# Fitting a minibinder to a prenyltransferase-repeat protein

A tryptophan, broad and flat, sits on one of the target's helices, in a site that mixes nonpolar side chains with arginines and aspartates. The target is a prenyltransferase/squalene oxidase repeat-containing protein from Streptosporangiales, possibly a single domain of it, and the binder is a 78-residue design with four helices. All structures and outcomes here are computed predictions, not measured results.

Target sequence: MERRPAAGDRYRPVMARLGGWLASRQRADGAWDDRWHASPYYATASCALALDDYGSPENAGSVRRAVAWVLDTQRPDGSWGRWEGTPEESAYALQTLLLTRAGDDPRLARAAAEGYRFLRGADLDSQPALWHDKDLYSPRAVVRAAVLASLHLAECDQRVSILIRS

Starting binder: GDELEEAFERNLQRFLAIAMRFDEDEAEDFLEDIAEDTDDDDIPSLVNSVTRAFKDAKDSFGGSDLPSFPSFFFALFF

Modelled complex:
């Protein structure tokens, strides 16, 4: 009778291979490119969160590089964006900073507080179209949900919440 | 237990949602290799089930495109 591995051990080798595949596509600067979004912030958030959840030691390095890239590319007004600061890209950047467990960079809490302030003042009705399908489009409900979720994450984060109280 | 299997299924779904953006054929080939390389009979079944569910959802949005792809990805995070 063949011995089955423990439940955690069953999936670990597969999770490591999934993580390796995603990590092999990470840019040297820590971001990921995206063919279905005009900007790297969505793909970078997506991959960093997935790698963080998969949990291998190799993935932790990739997650830290993604966090560093987000921190290095923050604009002077606290926003993020490929061509200009946008609420959508800023929301993805904040999610990368706040939802990953590899966020021990000392710049993180201040950067997130600055991003929060940008999002609080942002006009969500005039955002550029960044999503590709057959034409560029902006899925208003998805973008609004991402922004609201990012605001909530910052308000609930112990590292950030004390910086955003007035 | 069932919690670990559910987490694995969510991570397969997340992988597919991301990897299909890079190269659909390469991502599918990669998952087929994973399913062939394992001694665990349950893993090929889970991979095939998740892949089929993802493709059925994709087809429901009118063919090769997923116009609510950001919504699908968003649901996996929140």

Each mutant is made from the best design so far and compared with it.

## The first two helices

Problem: How does the binder fare with N11I and F15L together, both in helix 1?

Solution: The mutant ranks lower and is set aside. Ile11 still touches the target's Met15 and Tyr54 but loses the asparagine's hydrogen bonds to Asp53 and Tyr54. Leu15 keeps contact with the target's Leu18, trading Trp21 and Leu22 for Met15 and Ala50. Either the lost hydrogen bonds or the lost ring could be responsible.

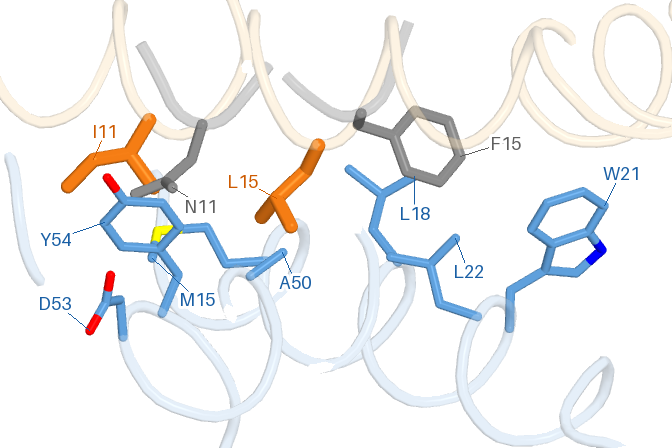
N11I and F15L near the target's Met15, Trp21, Asp53 and Tyr54, with old side chains gray, new ones orange and target residues blue. The close-ups each come from a single predicted structure, whose polar contacts are dashed; a bond that most other predictions lack is treated as absent in the text.

Problem: What does F8I, in helix 1, do?

Solution: It is strongly disfavored by the calculation, so Phe8 stays. The ring lies against the target's Tyr11, Val14 and Met15, whereas the mutant yields no reliable model of the complex. Isoleucine is also nonpolar, which suggests that size and shape matter here.

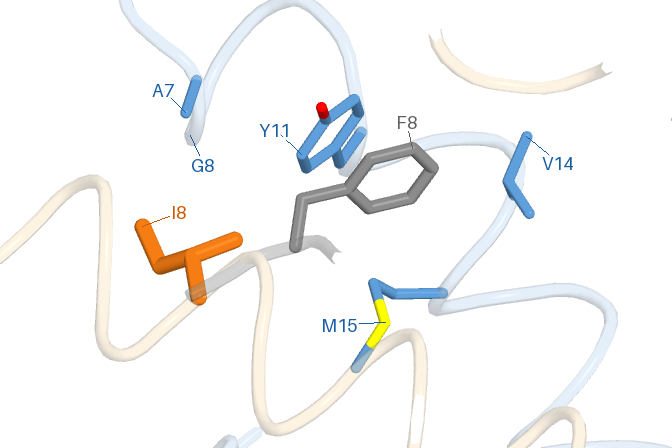
F8I beside the target's Tyr11, Val14 and Met15.

Problem: What follows from pairing R21M, at the end of helix 1, with I34V in helix 2?

Solution: The modelled interaction gets stronger, and both mutations are carried forward. Met21 gives up the arginine's salt bridge to the target's Asp34 but still touches Asp34, Trp36 and Tyr42. It adds Ala43, Ser46 and a backbone-to-backbone hydrogen bond with Arg35. Val34 meets the target's Val14 and Arg17, as isoleucine does. An uncharged, flexible side chain may settle better at position 21, though neither mutation is tested alone.

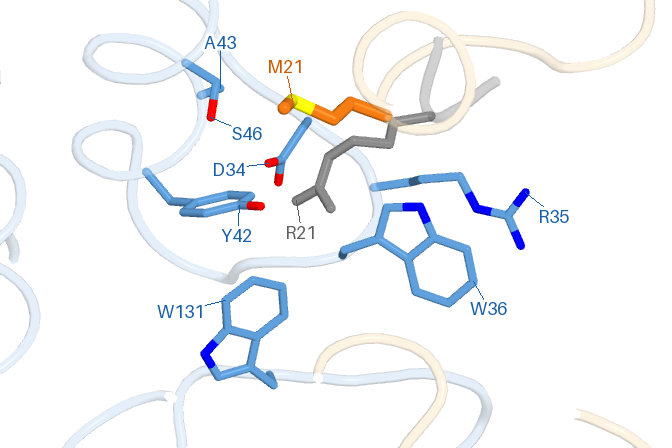
R21M among the target's Asp34, Arg35, Trp36, Tyr42, Ala43 and Ser46.

Problem: How does F8T, a small polar replacement in helix 1, compare?

Solution: It scores below the best design so far and is dropped. Thr8 touches the target's Ala7 and Tyr11 but lacks the ring's contacts with Val14 and Met15. The binder also shifts, and its Phe15 leaves the target's Trp21. Threonine is probably too small to fill the space.

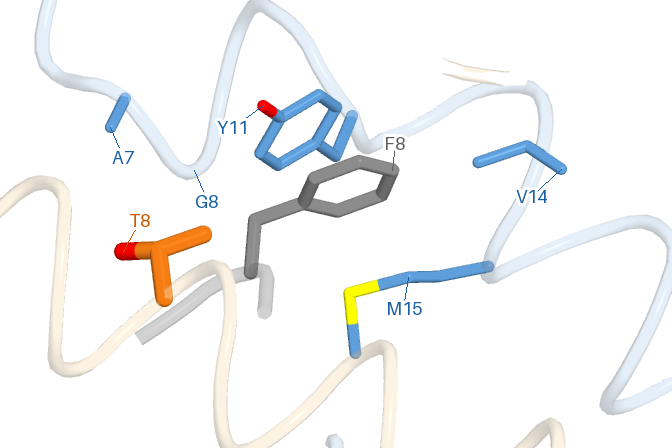
F8T with the target's Ala7, Tyr11, Val14 and Met15.

Problem: What happens with two new tyrosines, L4Y in helix 1 and E26Y in helix 2?

Solution: The mutant ranks far lower, and neither is kept. Beforehand, Leu4 touches the target's Ala7 and Glu26 forms a salt bridge with its Arg25. Afterward, the binder cannot be placed with confidence. Tyrosine cannot supply that bridge's negative charge, but added bulk at position 4 could also be the cause.

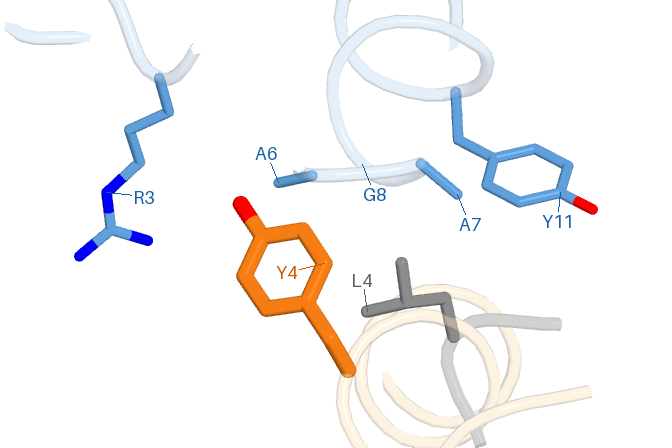
L4Y near the target's Ala7 and Tyr11, with the mutant overlaid on the earlier design's position.

Problem: What about F8M, which puts a long, flexible side chain in helix 1?

Solution: The modelled interaction gets weaker, and Phe8 remains. Met8 reaches the target's Tyr54 instead of Tyr11, Val14 and Met15. Since isoleucine, threonine and methionine all fall short, the likely requirement is a broad, rigid aromatic ring.

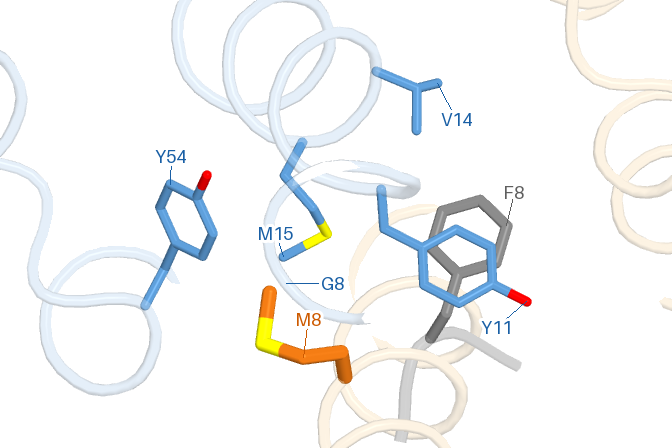
F8M with the target's Tyr11, Val14, Met15 and Tyr54.

## The first loop and the helices beyond

Problem: What is the effect of F22E, in the loop after helix 1, together with A27E in helix 2?

Solution: The pair scores far below the best design so far and is discarded. Phe22 nestles among the target's Trp21, Arg25, Trp32 and Cys47, while Ala27 only grazes Trp21. With the glutamates, no dependable bound arrangement emerges. Replacing a ring with a charge between tryptophans is plausibly costly, although A27E may contribute.

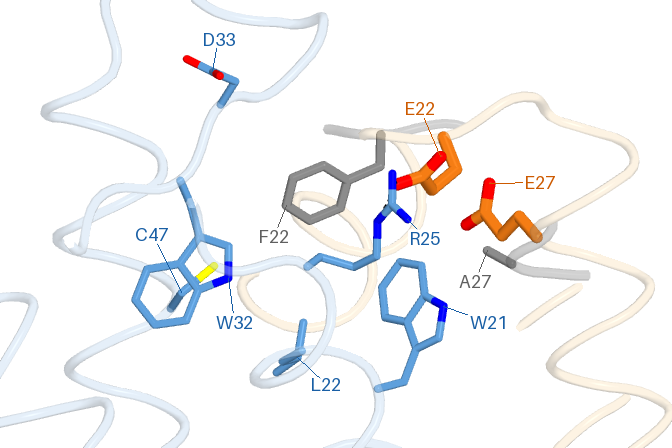
F22E and A27E near the target's Trp21, Arg25, Trp32 and Cys47.

Problem: How does F69N, in helix 4, affect the design?

Solution: The ranking is about the same, and the mutation is not adopted. Like phenylalanine, Asn69 touches the target's Trp36, and it adds hydrogen bonds to the backbone of Trp36 and His132. The binder's Met21 meanwhile loses Trp36. The polar gains may simply offset the lost nonpolar surface.

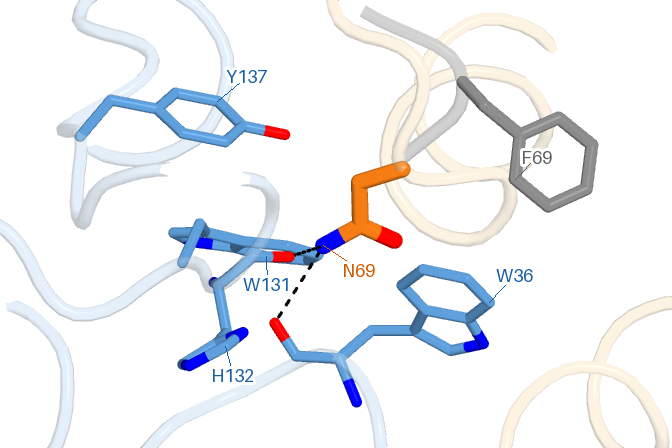
F69N beside the target's Trp36 and His132, with the old binder overlaid on the new position.

Problem: Does shortening a helix 3 side chain with L46V matter?

Solution: The modelled interaction is essentially unchanged, and Leu46 is retained. Leucine reaches the target's Tyr11, while valine makes no lasting contact with the target. That contact therefore seems to contribute little.

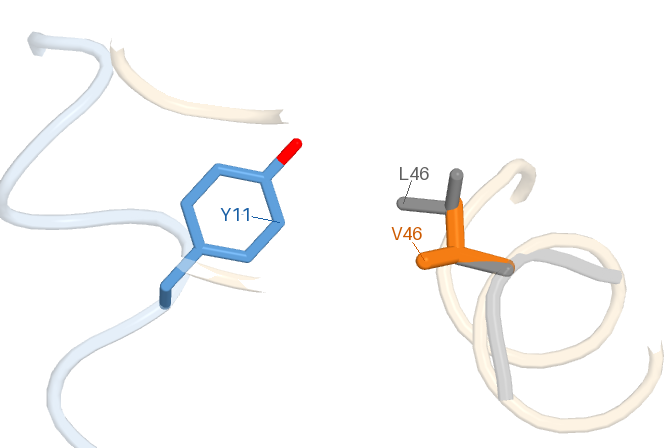
L46V and the target's Tyr11.

## The outer helices and helix 2

Problem: What does L4E do near the start of helix 1?

Solution: The calculation favors it, and it joins the best design so far. Leu4 touches the target's Ala7, whereas Glu4 lies against Tyr11. Farther away, the binder's Phe74 gains contact with the target's Tyr42. An acid may suit this arginine-rich end of the site, but Glu4 forms no salt bridge, so the contacts do not fully explain the gain.

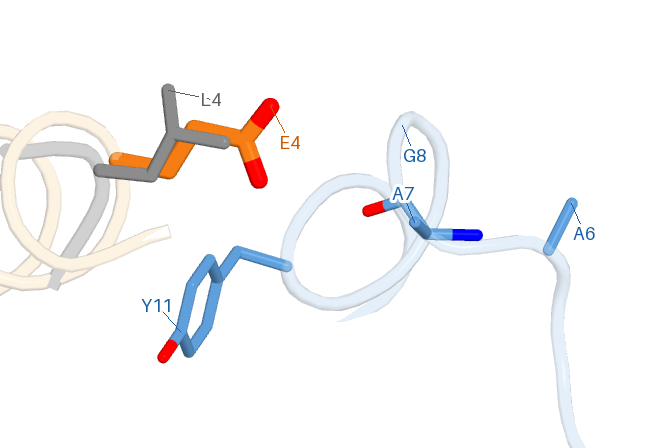
L4E near the target's Ala7 and Tyr11.

Problem: How do E24K in helix 2 and F74T in helix 4 fare together?

Solution: This mutant ranks lower and is left behind. Position 24 has no persistent target contact with either side chain. Phe74 rests on the target's Tyr42, Tyr92 and Val142, while Thr74 merely brushes Tyr42 and Val142. Lost packing is the more visible explanation, but the charge reversal could also act indirectly.

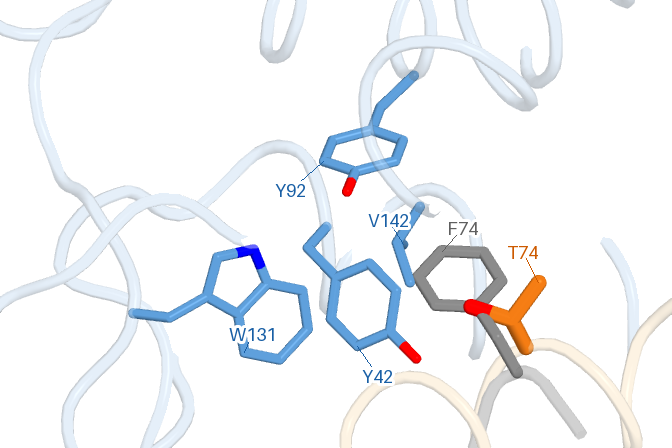
F74T with the target's Tyr42, Tyr92 and Val142.

Problem: What comes of F30V in helix 2?

Solution: The modelled interaction gets weaker, so Phe30 is kept. Its ring spans the target's Arg17, Leu18 and Trp21, but valine reaches only Trp21, which the binder's Ala27 also stops touching. A large side chain seems necessary to cover this stretch of target helix.

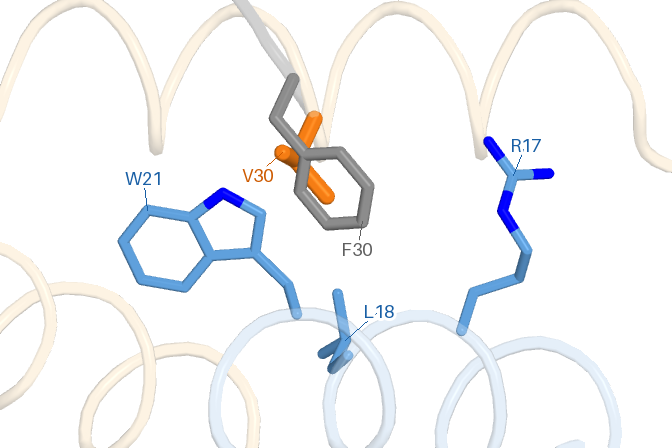
F30V against the target's Arg17, Leu18 and Trp21.

## The middle of the first helix

Problem: How does the binder respond to L16S in helix 1?

Solution: The mutant ranks higher and becomes the best design so far. Leu16 has no stable target contact, and Ser16 just skims the target's Leu18. Elsewhere, the binder's Glu5 gains a salt bridge with the target's Arg10, and its Phe8 trades Val14 and Met15 for Ala7. The benefit may come from helix 1 settling differently, since serine's own contact hardly explains it.

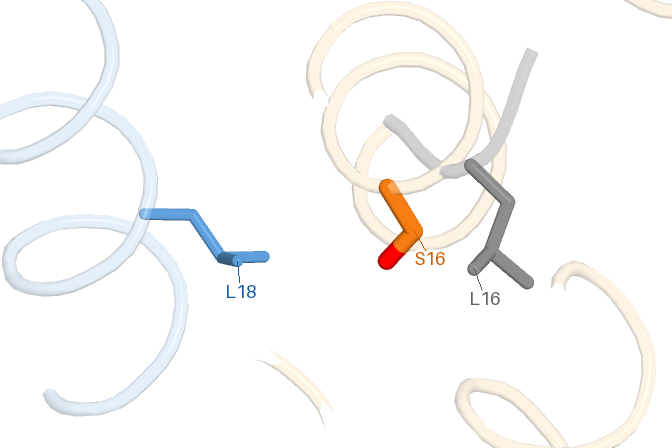
L16S beside the target's Leu18.

Problem: What does the extra bulk of A19I do in helix 1?

Solution: The two designs rank about level, and Ala19 stays. Alanine touches the target's Trp21, and isoleucine extends to Leu18 and Leu22 as well, while the binder's Leu12 loses Leu18. There appears to be room here, but more contact brings no clear predicted gain.

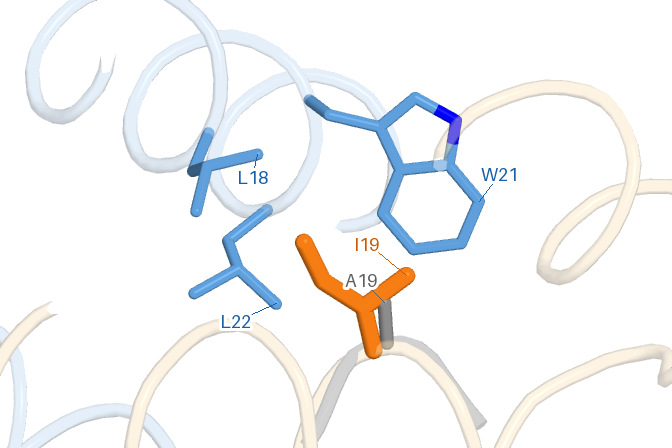
A19I with the target's Leu18, Trp21 and Leu22.

Problem: How does N11I, in helix 1, fare on its own?

Solution: It scores far below the best design so far and is rejected. Both side chains touch the target's Met15 and Tyr54, and Asn11 shows no hydrogen bond in this design, so the local contacts do not explain the drop. Elsewhere, the binder's Glu5 loses its salt bridge to the target's Arg10. Both mutants carrying Ile11 rank lower, perhaps because a branched, nonpolar side chain disturbs the seating of helix 1.

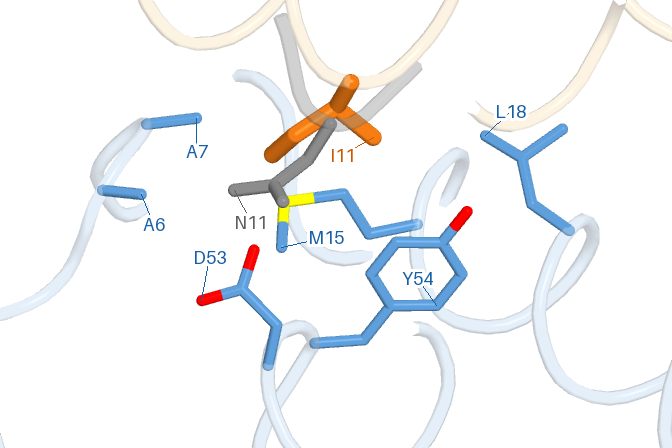
N11I near the target's Met15, Asp53 and Tyr54.

## What this target wants

The best design overall carries L4E, L16S, R21M and I34V. It ranks far above the starting binder, and its interface is predicted with confidence.

Final binder: GDEEEEAFERNLQRFSAIAMMFDEDEAEDFLEDVAEDTDDDDIPSLVNSVTRAFKDAKDSFGGSDLPSFPSFFFALFF

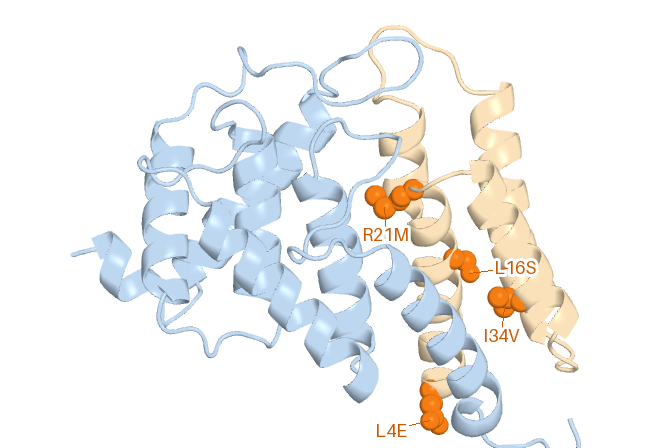
The final complex, with the target pale blue, the binder pale orange and the side chains that differ from the start as orange spheres.

The predictions favor aromatic rings along the target's helical face. The clearest cases are the binder's Phe8, against the target's Tyr11, and Phe30, across Arg17, Leu18 and Trp21. Phe15 near the target's Leu18 and Leu22, Phe22 between Trp21 and Trp32, and Phe74 also look worth keeping, although each is changed only in a double mutant.

Charges border these rings in the final model. The binder's Glu5, Asp40 and Asp42 pair with the target's Arg10, Asp37 with Arg17, and Glu26 with Arg25, while the binder's Arg14 meets the target's Asp53. Most of these pairs are not tested by mutation.

Elsewhere on the binder, the calculations favor glutamate at position 4, asparagine at 11, serine at 16, and methionine at 21 together with valine at 34. Positions 19, 46 and 69 tolerate the substitutions tried. The predictions argue against replacing the ring at 8 or 30, placing isoleucine at 11, introducing tyrosines at both 4 and 26, or putting glutamates at both 22 and 27.